Redesigning a minibinder against a flavin reductase like domain protein, round by round

The target is a bacterial flavin reductase like domain-containing protein, and the binder is a minibinder of 85 residues. The site poses a mixed chemical problem. Tryptophans offer broad aromatic surface, a stretch of glycine, alanine and serine offers only small side chains and exposed backbone, and around them sit arginines, a lysine and acidic residues whose charges need suitable partners. A binder must therefore bury nonpolar surface in some places and match charge in others, often with neighboring residues. Both the structures and the outcomes below were computed by a structural model; they are likely, but no experiment has verified them.

Target sequence: MSFQEIDLLKEDMNPFQKIGEEWFLITAGDEDGYNMMTASWGFLGVIWGKNTAISVVRPQRYTKQFVDKEEYFTMSFFGTERRDALAFCGSKSGRDYDKAKETGLTPMFLDETVSFEEAELVLVCKKVYVDEIKKQNFLDMMIPDTSYPNQDYHTVYVGEIVKAYRKG
Starting binder sequence: SKLAEKLKKLLTPEEFEQMKKDFFNYIMNVADFPRNYLKKEEVLKMSPEELAKLMEEFDPEDVKIFLKNFSKKQGKDYEELIKLF

A model of the two together, with the target as the first chain:
Amino acid sequence: MSFQEIDLLKEDMNPFQKIGEEWFLITAGDEDGYNMMTASWGFLGVIWGKNTAISVVRPQRYTKQFVDKEEYFTMSFFGTERRDALAFCGSKSGRDYDKAKETGLTPMFLDETVSFEEAELVLVCKKVYVDEIKKQNFLDMMIPDTSYPNQDYHTVYVGEIVKAYRKG
Amino acid sequence: SKLAEKLKKLLTPEEFEQMKKDFFNYIMNVADFPRNYLKKEEVLKMSPEELAKLMEEFDPEDVKIFLKNFSKKQGKDYEELIKLF
């Protein structure tokens, strides 16, 4: 099976299902070093006239340094076939594990970034805006009380989706 | 396991039930685990052996942070648990 570049405007996908129920790997880096982690929080949408994706990463995640350093990140979706691999990638740190090796995922190096051969859908995202979630900007204080008891507010990465691939 | 034995020895039944609730909250809201990863009722029904297995699946440093926060919340010293990670 090979990846085919797709037109997102012709795709029939439900982001609540793809992100919240199927999850994805956020990945950044190149042949000299890369890292990934599982995420189930995020957004797909349109802002500034561009197809965009938003992913969030807490300050202590090992993957964060890779996403901060690189111009691009990928979002890689696996359907439900790789649930155990994604569970491992979400509970373990790449600081301590070679997560691709441990889970049987094969890095696939692209011109500007990296994904995995086992993915069903790959979004290549060019970072265009980065911000931090701030406590004072919450209008419902139950949210930071619940999700940020350790004051570890997420960094928000907004990327323009410059290419999308699906296995055909 | 050593963790399961320490959980049974060091926690009252009430403290163990609270630890299960707090650990579930940690997984879902602080560790950002997928909302469909585990159900609350599944965690609340866990034995000390089952909870120990679950905690051991996570990054030891994250579990240490959880246990330190739990210790502070309960006002009790759980260093014997923390040392296992």

In the starting model, the binder's main contact segment ran from the end of helix 2 into the following loop, N29 to Y37. Binder D32 paired with target R58, and binder R35 with target E21. Binder F33 lay against target G90 and S91, while P34, N36 and Y37 gathered around target W23. A second segment, E57 to D59, met target S91 and K92. In each round, edits were made to the parent sequence, meaning the best design so far.

1. Round 1 tested E56D, in helix 4 of the binder. E56 came only marginally close to target K92. The edit was expected to leave affinity essentially unchanged, and the parent sequence stayed as it was. D56 made a backbone hydrogen bond to K92. Aspartate keeps the negative charge of glutamate on a shorter side chain, which probably explains why so little changed.

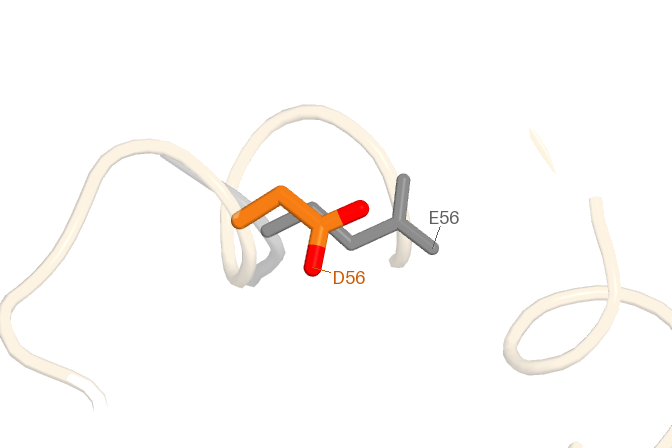
Close-up of E56D, with the old side chain in gray, the new one in orange and the target in blue; no target residue is close enough to be drawn. Dashes in these pictures mark polar contacts in a single prediction; some don't hold up in repeat predictions, and the text doesn't count them.

2. Round 2 tested F33T, in the loop after helix 2. F33 rested its ring against target G90 and S91. The edit was expected to reduce affinity greatly, so it was not kept. T33 touched W23, T38 and G90 instead. Nearby, binder D32 gained a salt bridge with R61 but lost its contact with W41, and the backbone hydrogen bonds from N29 to R58 and from A31 to R61 disappeared. A likely reason is that threonine is too small to replace the nonpolar surface of the phenylalanine ring.

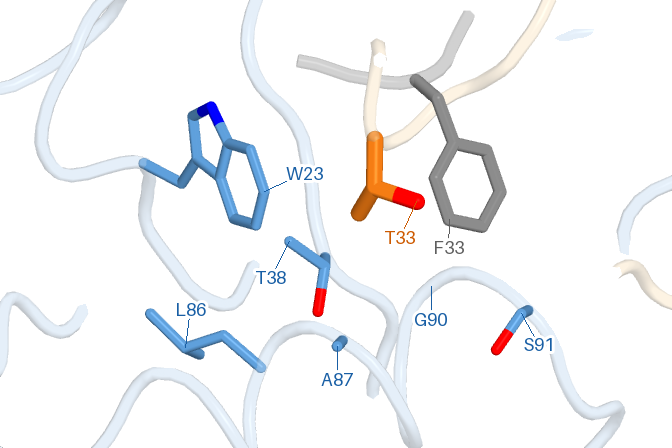
Close-up of F33T beside target residues W23, T38, L86, A87, G90 and S91.

3. Round 3 tested A31L, near the end of helix 2. A31 contributed a backbone hydrogen bond to target R61. The edit was expected to enhance affinity, and L31 entered the parent sequence. The backbone bond to R61 remained. Binder Y37 newly touched R83 and hydrogen-bonded to D84, whereas F33 lost its contacts with G90 and S91 in this model. Leucine is larger and more nonpolar than alanine, but no new contact from its side chain was seen, so the cause of the gain remains open.

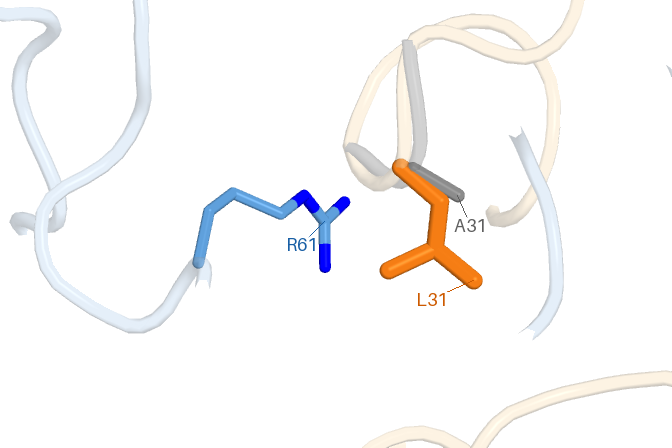
Close-up of A31L beside target residue R61.

4. Round 4 tested Y26S/M28L, both in helix 2. Y26 only grazed target N150, and M28 only grazed target W41. Together the edits were expected to enhance affinity, and both were carried forward. S26 had no lasting contact with the target, and L28 still only grazed W41. F33 regained its contacts with G90 and S91, while the L31 bond to R61 and the new Y37 contacts were lost. The two edits were made together, so the gain cannot be assigned to either, and the direct contacts do not explain it.

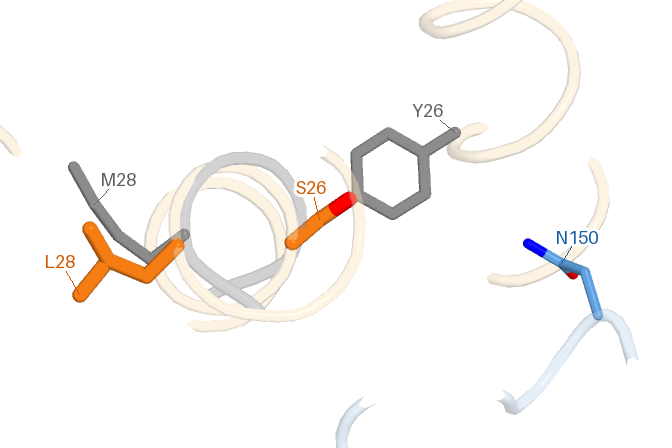
Close-up of Y26S/M28L beside target residue N150.

5. Round 5 tested F33Y/E57T. In the parent sequence, F33 lay against target A87, G90 and S91, and E57, in helix 4, made backbone hydrogen bonds to S91 and K92. The pair was expected to reduce affinity greatly, and the parent sequence was retained. T57 kept both backbone bonds. Y33 hydrogen-bonded to the backbone of G90 and S91 and still touched both, but no longer met A87. The added polar hydroxyl may suit this nonpolar contact poorly, although the round does not separate the two edits.

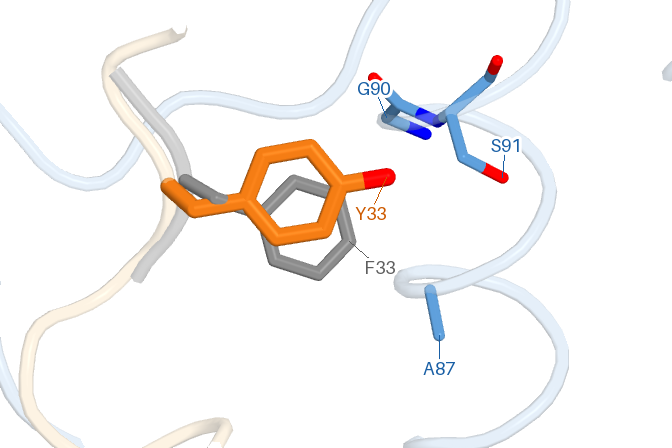
Close-up of F33Y beside target residues A87, G90 and S91.

6. Round 6 tested L84M, in helix 6. L84 had no lasting contact with the target. Affinity was expected to stay about the same, and L84 was kept. M84 had no lasting contact either. One nonpolar side chain had replaced another away from the interface, which fits the lack of effect.

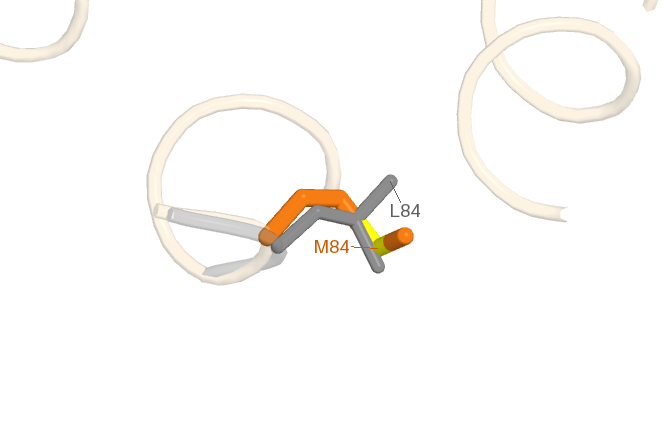
Close-up of L84M; no target residue is close enough to be drawn.

7. Round 7 tested P34V/D62K. P34, in the loop, lay against target W23 and S40, and D62, in helix 5, formed a salt bridge with target R61. A large reduction in affinity was expected, and neither edit was kept. The model could not place this variant reliably, so its new contacts are unknown. Lysine would put a positive charge where a negative one had faced R61, a probable source of repulsion, but the share due to P34V cannot be told.

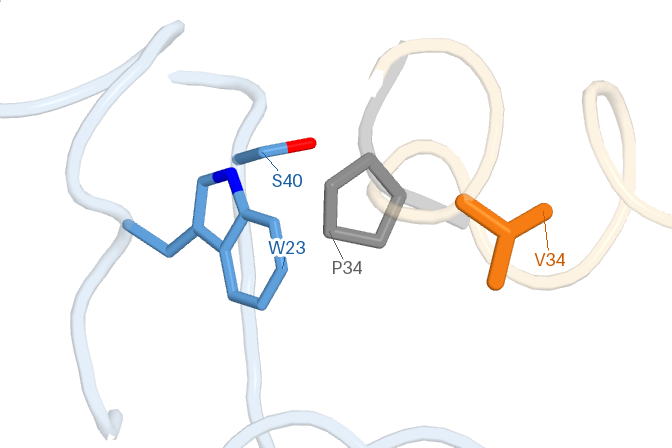
Close-up of P34V, with the variant laid onto the earlier design's pose, beside target residues W23 and S40.

8. Round 8 tested N29P, in helix 2. N29 made backbone hydrogen bonds to target R58 and S147 and rested against T146. The edit was expected to reduce affinity greatly, and N29 stayed. No dependable placement was obtained for the variant. Proline generally fits poorly within a helix, so it may have disturbed the backbone on which these contacts relied.

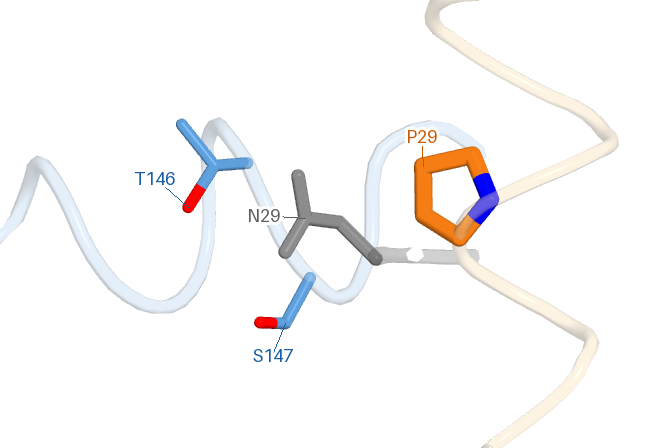
Close-up of N29P beside target residues T146 and S147.

9. Round 9 tested R35L, in the loop. R35 formed a salt bridge with target E21. Affinity was expected to fall greatly, and the parent sequence did not change. L35 had no lasting contact with the target, and the whole binder shifted. New hydrogen bonds appeared, from S26 to N150 and from the backbones of V30 and D32 to R61 and S40. Against these, N29 lost its bond to S147, V30 its contact with P149, and F33 its contact with S91. The likely reason is that leucine, being uncharged, left E21 without its partner.

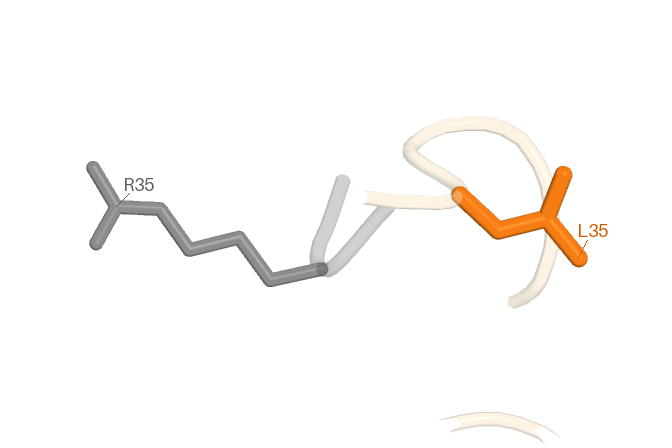
Close-up of R35L, with the old binder laid onto the new pose; no target residue is close enough to be drawn.

10. Round 10 tested D32L/N36Y, both in the loop. D32 paired its charge with target R58, touched W41 and hydrogen-bonded to H154. N36 touched E21 and W23 and hydrogen-bonded to both, including the backbone of E21. Together the edits were expected to reduce affinity greatly, and both were discarded. The model gave no trustworthy placement. Leucine cannot replace the charge facing R58, which probably contributed, but the effect of N36Y was not isolated.

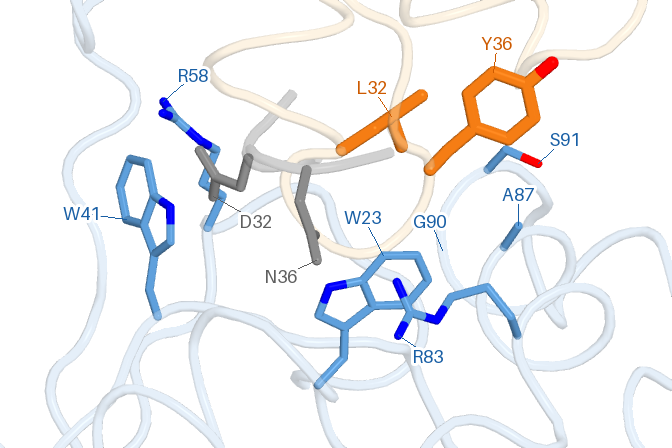
Close-up of D32L/N36Y, with the variant laid onto the earlier design's pose, beside target residues W23, W41, R58, R83, A87, G90 and S91.

11. Round 11 tested F33Y, this time alone. F33 still lay against target A87, G90 and S91. The edit was expected to reduce affinity greatly, and F33 was retained. Y33 gained a hydrogen bond to the backbone of G90 and kept its contacts with G90 and S91, but lost A87. Since E57 was untouched here, F33Y is enough by itself to give a large predicted loss. The extra hydroxyl probably costs more at this nonpolar contact than its hydrogen bond returns.

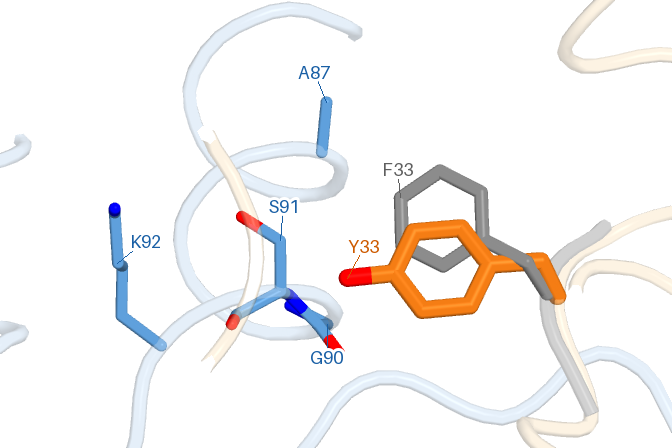
Close-up of F33Y beside target residues A87, G90, S91 and K92.

12. Round 12 tested P34S, in the loop. P34 lay against target W23 and S40. A great reduction in affinity was expected, and the parent sequence kept its proline. The variant could not be placed with confidence. Serine lacks proline's nonpolar ring, and losing that surface beside W23 is a plausible reason.

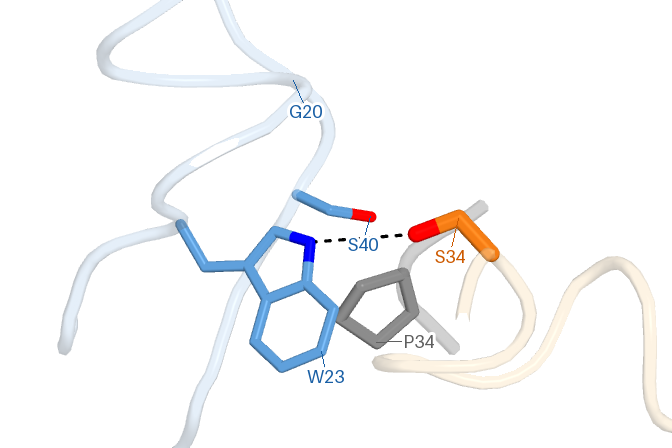
Close-up of P34S beside target residues G20, W23 and S40.

13. Round 13 tested S26F, in helix 2. S26 had no lasting contact with the target. The edit was expected to enhance affinity, and F26 joined the parent sequence. F26 made no lasting contact with the target either, so the interface does not explain the gain.

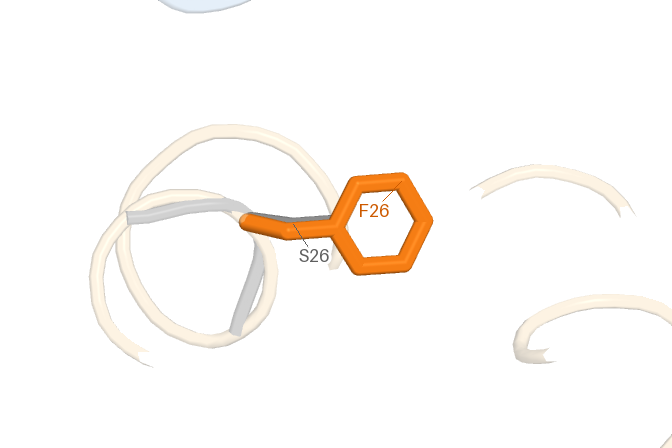
Close-up of S26F; no target residue is close enough to be drawn.

14. Round 14 tested E56Y, in helix 4. E56 now made a backbone hydrogen bond to target K92. Little or no change in affinity was expected, and E56 stayed. Y56 preserved the same backbone bond, which suggests that the side chain here matters little.

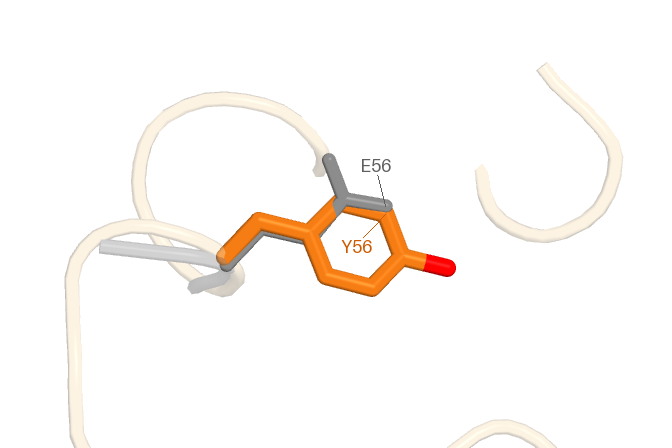
Close-up of E56Y; no target residue is close enough to be drawn.

15. Round 15 tested Y37R, in the loop. Y37 lay against target W23 and A87. The edit was expected to reduce affinity greatly, and it was dropped. R37 still reached W23 and A87, and L31 gained a backbone bond to R61, but F33 lost its contacts with A87, G90 and S91. Arginine has no aromatic ring to offer W23, and this may be part of the cost.

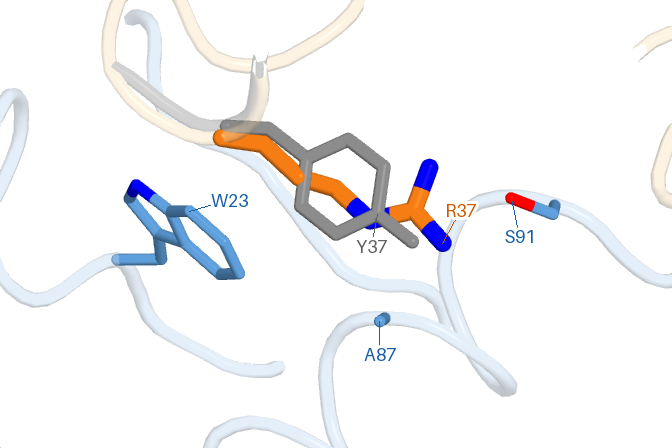
Close-up of Y37R beside target residues W23, A87 and S91.

16. Round 16 tested D62Q, in helix 5. D62 formed a salt bridge with target R61. The edit was expected to reduce affinity, though less severely than the losses at F33, and D62 was kept. Q62 merely skimmed target Q60. Glutamine is polar but uncharged, so the loss of the ionic pairing with R61 is the likely reason.

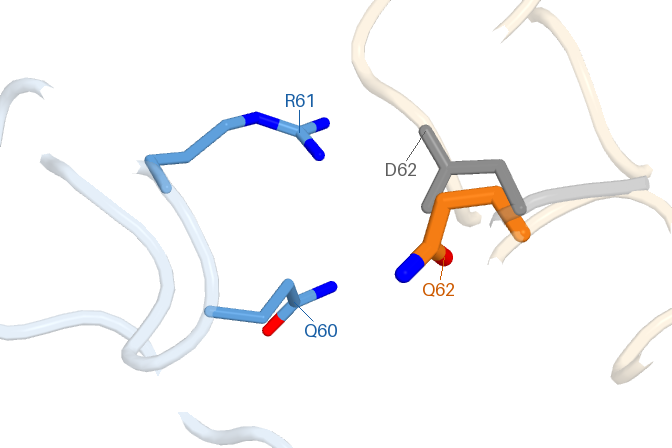
Close-up of D62Q beside target residues Q60 and R61.

17. Round 17 tested V30N/R35L. V30, in helix 2, made a backbone hydrogen bond to target R58 and lay against P149, while R35 held its salt bridge with E21. Together the edits were expected to reduce affinity greatly, and the parent sequence stood. N30 kept both of V30's contacts and added a side-chain hydrogen bond to the backbone of T146. Y37 also gained contacts with R83 and D84, but L35 had no lasting contact, and N29 lost its bond to S147. The lost charge pairing at E21 probably weighed heavily, as R35L alone had a similar predicted effect; the part played by V30N is unknown.

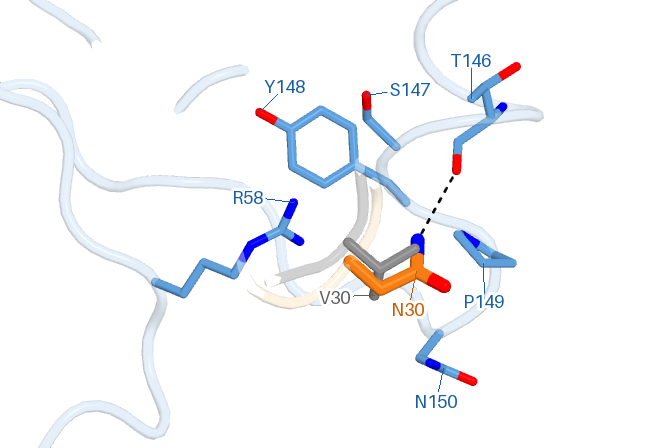
Close-up of V30N beside target residues R58, T146, S147, Y148, P149 and N150.

The best design overall was the parent sequence from round 13, which differs from the start by Y26F/M28L/A31L. Its affinity was predicted to be far higher than that of the starting design.

Final binder sequence: SKLAEKLKKLLTPEEFEQMKKDFFNFILNVLDFPRNYLKKEEVLKMSPEELAKLMEEFDPEDVKIFLKNFSKKQGKDYEELIKLF

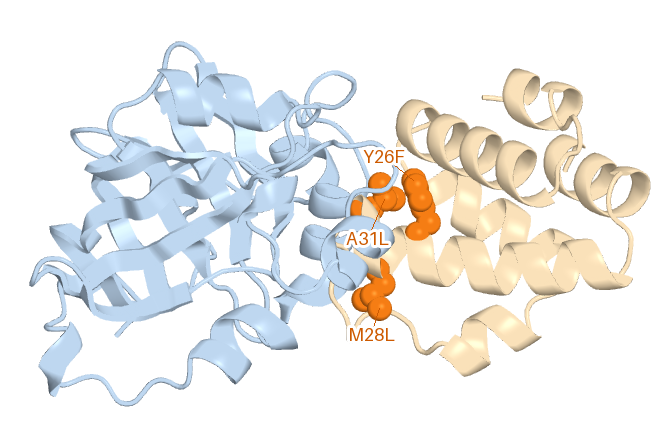
The whole final complex, with the target in pale blue, the binder in pale orange and the side chains that differ from the start shown as orange spheres.

What this target wants from a binder, as far as the predictions show, is a loop that combines nonpolar surface with well-placed charge. At position 33 they favor phenylalanine, lying against target A87, G90 and S91. Threonine and tyrosine both fared much worse, so neither a small side chain nor an added hydroxyl is advisable. At position 37 they favor tyrosine over arginine beside W23 and A87. Proline is favored at position 34, against W23 and S40: serine alone was costly, while valine was tried only alongside another edit.

Charge should be matched to the target. The predictions favor arginine at position 35 facing E21, and aspartate at position 62 facing R61. Removing either charge was unfavorable, and lysine at 62 appeared in a pair that did badly. Aspartate at 32, facing R58, and asparagine at 36, beside E21 and W23, also look worth keeping, but they were changed only together, so their separate importance is unproven.

In helix 2, proline at position 29 is best avoided. Leucine at 31 is favored over alanine, and phenylalanine at 26 over serine, though the contacts explain neither gain. Leucine at 28 came in with another edit, so its own value is uncertain, as is that of any change at 30. Position 56 tolerated glutamate, aspartate and tyrosine alike, and position 84 accepted methionine, which leaves both freer to vary. Overall, the predictions favor preserving the loop's aromatic, proline and charged contacts while looking for gains in the helix beside it.